The target was a copper-binding protein from Burkholderiales, possibly a single domain of it.

Target sequence: MPTAAAAAAATEPARNSLPWAEAEVRRVDAAAGKISLKHGDIKNLDMPPMTMVFQLRDKALLGNLKAGDRVRFTADKVNGSYTVVDIQPLP

Starting nanobody, numbered sequentially: QVQLQESGGGLVQPGGSLRLSCAASGSKGRFAEMGWYRQAPGKQRELVAAINYRRFKDYADSVKGRFTISRDNAKNTVYLQMNSLKPEDTAVYYCTAEDDRDDEDYWGQGTQVTVSS

Predicted complex (target, then binder):
């Protein structure tokens, strides 16, 4: 097994990945590709907890998400719009 | 009990302007998000604009550049300034508000906006 120092250095390359945030889905607009999330801190955007509408990068990310679902997600500002890049149900 | 009271709808010619207002009362705290939906006859209800307590805004693509949403947090009131109106904007406009403590969404009774060509 690699040493803790070597393993820590090897795992740091995710610096291009966006940090995960947690949320409850408030509503889904599949036709417009938008989702309203009551979310916790979004570190890369310096956003405190709030309810906000996001554009989805890809409508397929919605899967079977519905109001009331708990999720984790990543977000970024894409072409001036706050955009969900990835989103997954929480157990 | 939360109540939403809309005003400002009416009949206007294409290219005209209207300003909708919606006052919310009965919350024990604040409204995390307020907004406007619209529904034309035979169509599905769609989001027009939303604004959260920190005034982050979102707009439907069909209204960007023509409509402006704003809110007065002290009065729990949301406004929709509608400029350059088109016949396609004809719909019943509904005010919405989310109370941040009970996670409930509240809806107004709607106000008719008619843009005659």
């Amino acid at each position: 097994m690699p040493t803790a120092a070597a393993a820590a250095a090897a795992t740091e390359p995710a610096r291009n990945s966006l940090p995960w945030a947690e949320a409850e889905v408030r509503r889904v607009d599949a036709a417009a590709g938008k989702i309203s999330l009551k979310h916790g801190d979004i570190k890369n955007l310096d956003m405190p907890p709030m309810t906000m509408v996001f554009q989805l990068r890809d409508k397929a990310l919605l899967g079977n998400l519905k109001a009331g679902d708990r999720v984790r997600f990543t977000a970024d500002k894409v072409n001036g719009s706050y955009t969900v890049v990835d989103i997954q149900p929480l157990p | 009990q939360v109540q939403l009271q809309e005003s400002g709808g009416g009949l206007v010619q294409p290219g005209g302007s209207l300003r909708l207002s919606c006052a919310a009362s009965g919350s024990k705290g604040r409204f995390a998000e307020m907004g406007w939906y619209r529904q034309a006859p035979g169509k599905q209800r769609e989001l027009v604009a939303a604004i959260n307590y920190r005034r982050f805004k979102d707009y439907a693509d069909s209204v960007k550049g023509r409509f402006t949403i704003s809110r007065d947090n002290a009065k729990n009131t949301v406004y929709l300034q509608m400029n350059s109106l088109k016949p396609e904007d004809t719909a019943v406009y509904y005010c919405t508000a989310e109370d941040d403590r009970d996670d409930e969404d509240y809806w107004g009774q709607g106000t008719q906006v008619t843009v005659s060509s």

All structures and binding outcomes here were predictions, with no experimental measurements behind them.

The first design changed the binder with R54F and E104R. Predicted effect on its hold on the target: much tighter. In CDR2, F54 kept the arginine's contact with target M50, a plausible partner for an aromatic ring, but left target P48. In CDR3, R104 lost a faint contact with target R26, against which binder E98 now packed. Neither edit could be credited alone, and both were carried forward.

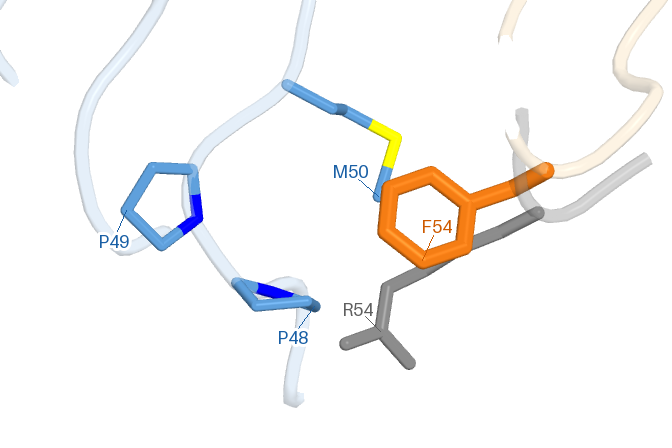
R54F near target P48, P49 and M50, with the old side chain gray, the new one orange and target residues blue. In every panel, a dashed line is a polar contact in that particular model; only those that persist from model to model count as bonds in the text.

D100N with D105G, both in CDR3, strongly destabilized the modelled complex. Position 100 still only grazed target K38, but glycine gave up the salt bridge to target R26, and binder E98 lost its packing on R26 and hydrogen bond to target T51. Removing acids beside basic target residues probably cost attraction. The running best stood.

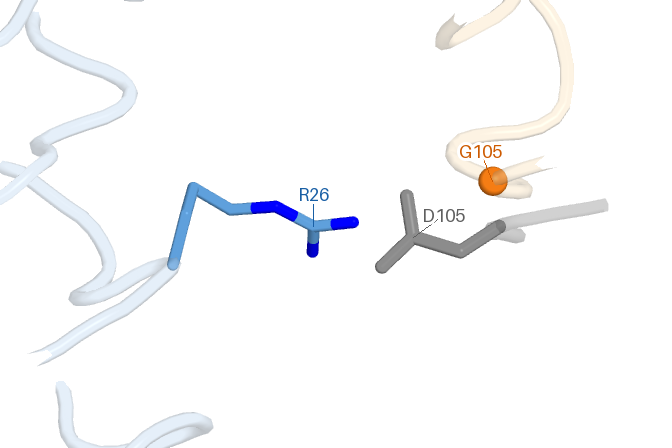
D105G beside target R26.

In the presence of E98D, predicted binding appeared greatly enhanced, and the edit was kept. The shorter CDR3 acid retained the salt bridge to target R26 without the packing there or the hydrogen bond to target T51. Binder E33 gained hydrogen bonds to target S36 and the V53 backbone, and binder D58 packed against target K34. Salt bridges from binder D58, D103 and D105 to target R27, K38 and R26, respectively, disappeared, so a better overall fit may have outweighed them.

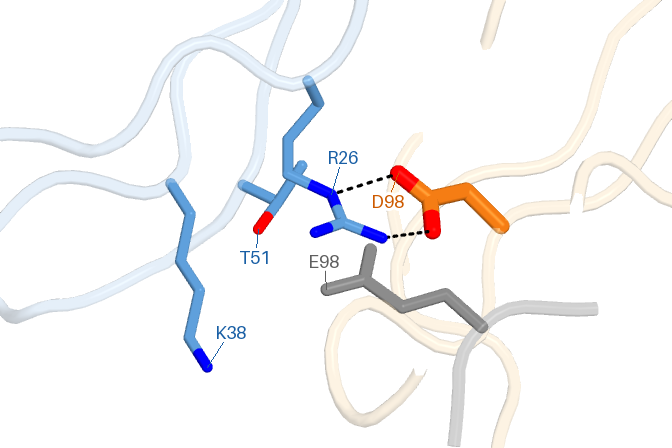
E98D with target R26, K38 and T51.

The next design carried D58N and R101K. The modelled hold was neither tighter nor looser, and neither edit was retained. In CDR2, N58 traded the salt bridge to target K34 for a hydrogen bond and still packed on target K34 and V53, suggesting that a neutral polar group could serve. Position 101 made no lasting contact either way.

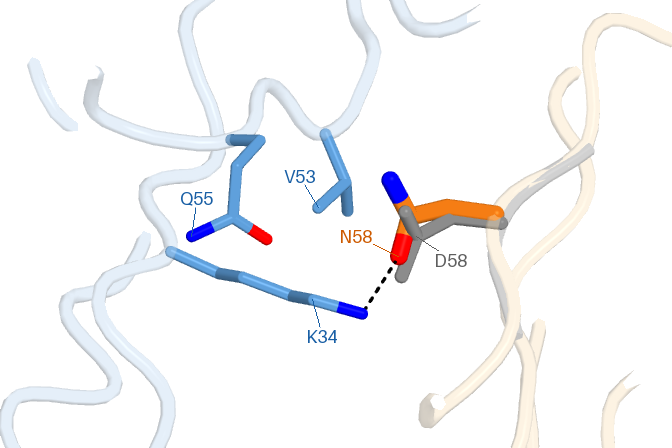
D58N with target K34, V53 and Q55.

N52W with D58Y was predicted to destabilize the complex severely, and both were discarded. No reliable binding arrangement emerged. Binder N52 had hydrogen-bonded to the target's T51 backbone and packed on its M52, while D58 had paired with target K34. Large rings may not have fitted these CDR2 sites, though either edit could have been responsible.

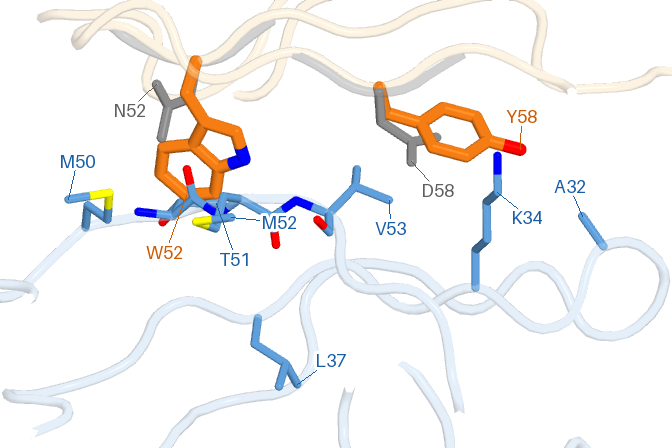
N52W and D58Y laid onto the earlier design's pose, with target residues including K34, T51, M52 and V53.

With F56Y and D105E, computed binding appeared greatly diminished, leaving the running best in place. In CDR2, Y56 touched the same target M47, M50, M52 and Y82 as phenylalanine, and E105 turned a faint contact with target R27 into a salt bridge. These contacts did not explain the loss, although a hydroxyl might sit poorly in that hydrophobic patch.

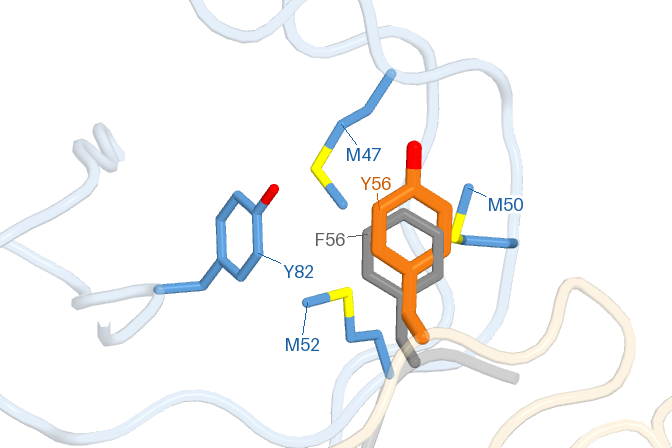
F56Y among target M47, M50, M52 and Y82.

D102S came next, and made the predicted hold neither tighter nor looser. This CDR3 residue hydrogen-bonded to target R26 through backbone both before and after, which probably made the acid dispensable. The edit was not adopted here.

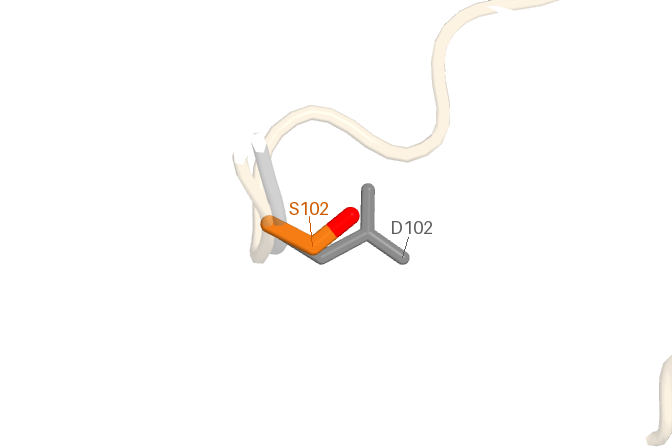
D102S, with no target residue close enough to draw.

E33D with T96S sharply destabilized the modelled complex and was set aside. In CDR1, D33 kept the hydrogen bond to target S36 but lost the one to the target's V53 backbone, perhaps for lack of reach. S96 lost threonine's light contact with target R27. Their separate costs were unresolved.

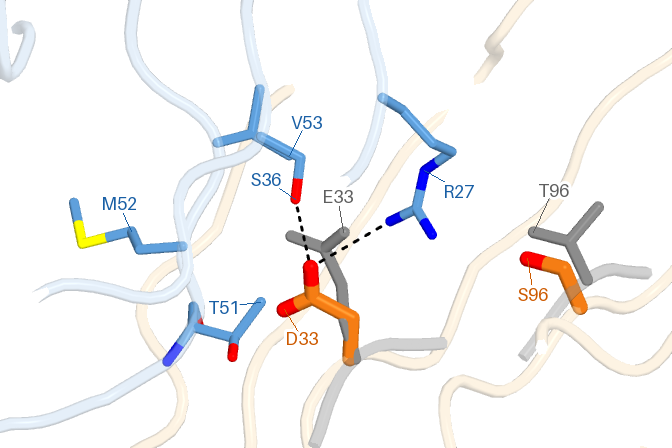
E33D and T96S with target R27, S36, T51, M52 and V53.

In the presence of D98R, predicted binding appeared much diminished, so D98 stayed. Arginine packed against target R26 but replaced a salt bridge with neighbouring positive charges, a likely source of repulsion. Binder E33 also lost its hydrogen bonds to target S36 and V53, and binder D100 its backbone hydrogen bond to target K38.

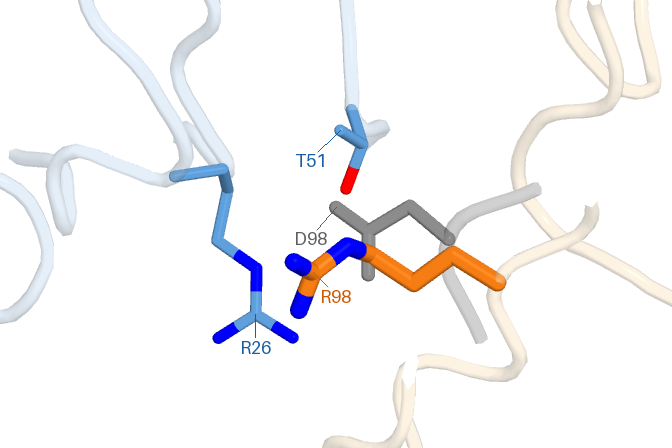
D98R with target R26 and T51.

The following design combined E33L and D102S. The computed hold was tighter, and this became the running best. L33 exchanged glutamate's hydrogen bonds for packing on target T51 and V53, whose methyl groups suit leucine, while S102 kept the backbone bond to target R26. In the binder's framework, Y37 and L47 gained packing on target D29, and Y37 also hydrogen-bonded to it. Since D102S alone had changed little, E33L probably supplied the gain.

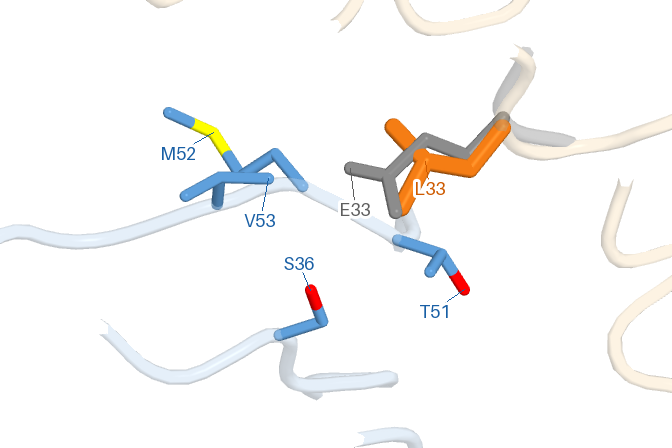
E33L with target S36, T51, M52 and V53.

F54Y with R55G left the modelled complex about as stable as before, and neither was carried forward. Tyrosine lay against target M50 as phenylalanine had, suggesting that either ring could serve. Its CDR2 neighbour at 55 had no persistent target contact as arginine or glycine.

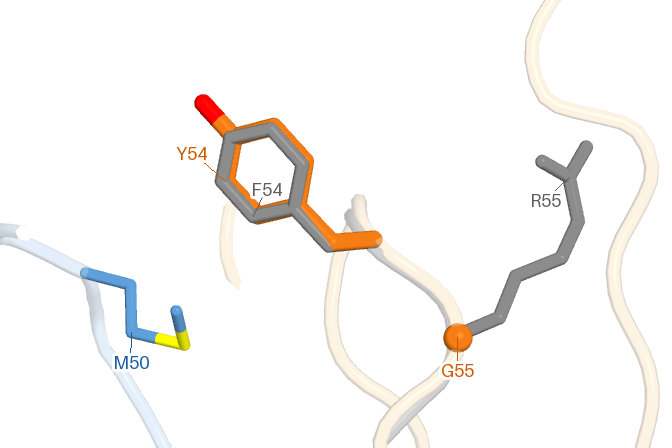
F54Y and R55G near target M50.

With T96V and D98E, predicted binding appeared greatly diminished, and both were dropped. V96 brushed target R27 as threonine had. E98 kept the salt bridge to target R26 and added packing, but binder Y37 lost its packing on target R27 and its contacts with target D29. Together with the earlier E98D result, this suggested that the longer acid shifted the fit unfavorably, though T96V may have contributed.

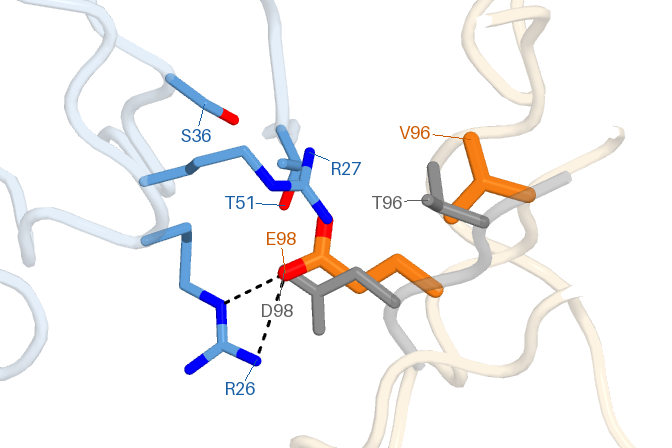
D98E and T96V with target R26, R27, S36 and T51.

Another design introduced L33Y and D100N. The expected hold was far looser, with no dependable placement on the target, and the running best remained. L33 had packed on target T51 and V53, and D100 had both packed on and hydrogen-bonded to target K38 and T51. Tyrosine's bulk or the lost charge beside K38 could have been responsible.

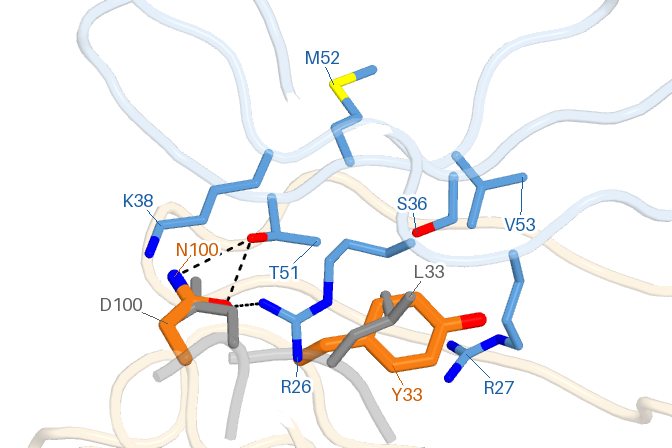
L33Y and D100N with target residues including K38, T51 and V53.

R55G alone left the predicted stability essentially unchanged and was not kept. Neither residue held a lasting target contact, consistent with this side chain contributing little.

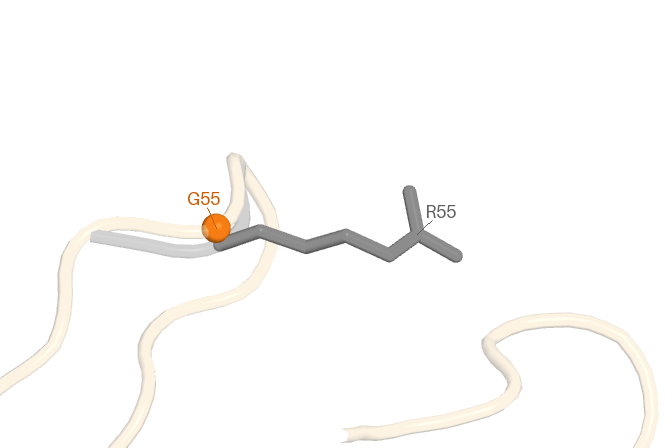
R55G, with no target residue close enough to draw.

In the presence of S102G and D105E, modelled binding appeared much diminished, and neither was retained. E105 preserved aspartate's salt bridge to target R27, but G102 lost the backbone bond to target R26, and binder D100 lost its contacts with target K38 and hydrogen bond to target T51. Glycine may have loosened CDR3, although D105E had also appeared in an earlier losing pair.

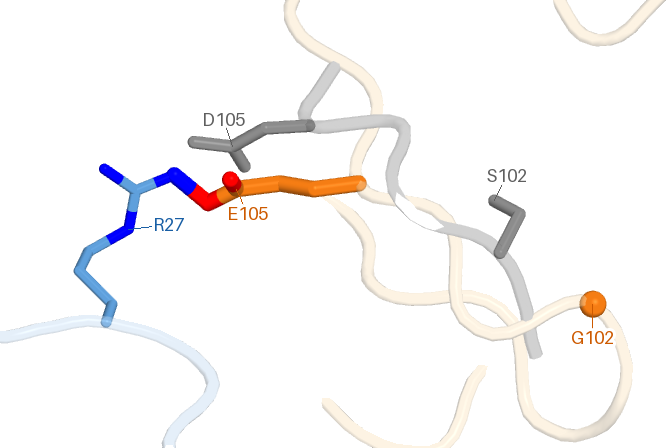
D105E and S102G, with target R27.

D58L with S102K greatly destabilized the predicted complex, leaving no credible pose, and both were rejected. Leucine could not replace D58's salt bridge to target K34, and lysine brought positive charge where S102 had bonded through backbone to target R26. Either might have caused the loss.

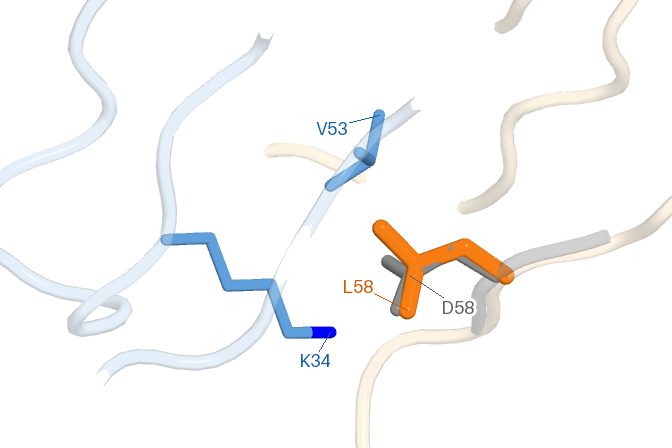
D58L laid onto the earlier design's pose, with target K34 and V53.

The overall best design carried E33L, R54F, E98D, D102S and E104R, and was predicted to bind far better than the start, with a confidently modelled interface.

Final sequence: QVQLQESGGGLVQPGGSLRLSCAASGSKGRFALMGWYRQAPGKQRELVAAINYFRFKDYADSVKGRFTISRDNAKNTVYLQMNSLKPEDTAVYYCTADDDRSDRDYWGQGTQVTVSS

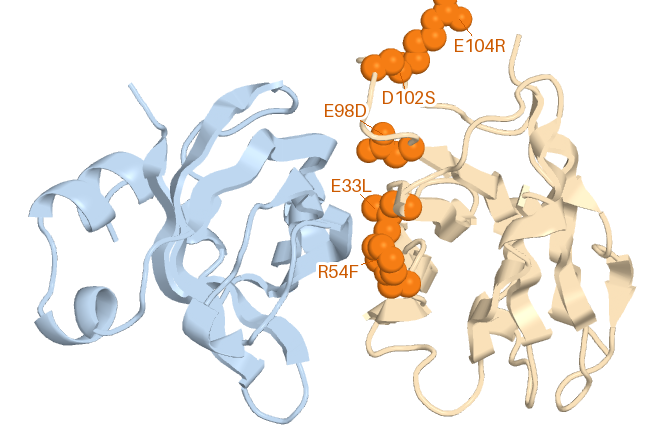
The whole final complex, with the target pale blue, the binder pale orange and side chains differing from the start as orange spheres.

Overall, the predictions favored hydrophobic side chains on the target's nonpolar surface: binder L33 on T51 and V53, F56 among M47, M50, M52 and Y82, and phenylalanine or tyrosine at 54 on M50. Facing the target's basic residues, they favored short acids, most clearly binder D98 at R26, alongside D100 at K38, D105 at R27 and D58 at K34, where asparagine also seemed tolerated. Binder Y37 against target R27 and D29, N52 at the target's T51 backbone, and backbone bonds from binder Y59 and S102 completed the main contacts. Position 102 accepted serine or aspartate, and the side chain at 55 appeared dispensable.

The clearest things to avoid were arginine or the longer glutamate at binder position 98. On weaker evidence from paired edits, the predictions also disfavored large rings at 33, 52 or 58, aspartate at 33, leucine at 58, tyrosine at 56, glycine or lysine at 102, and replacing D100 or D105.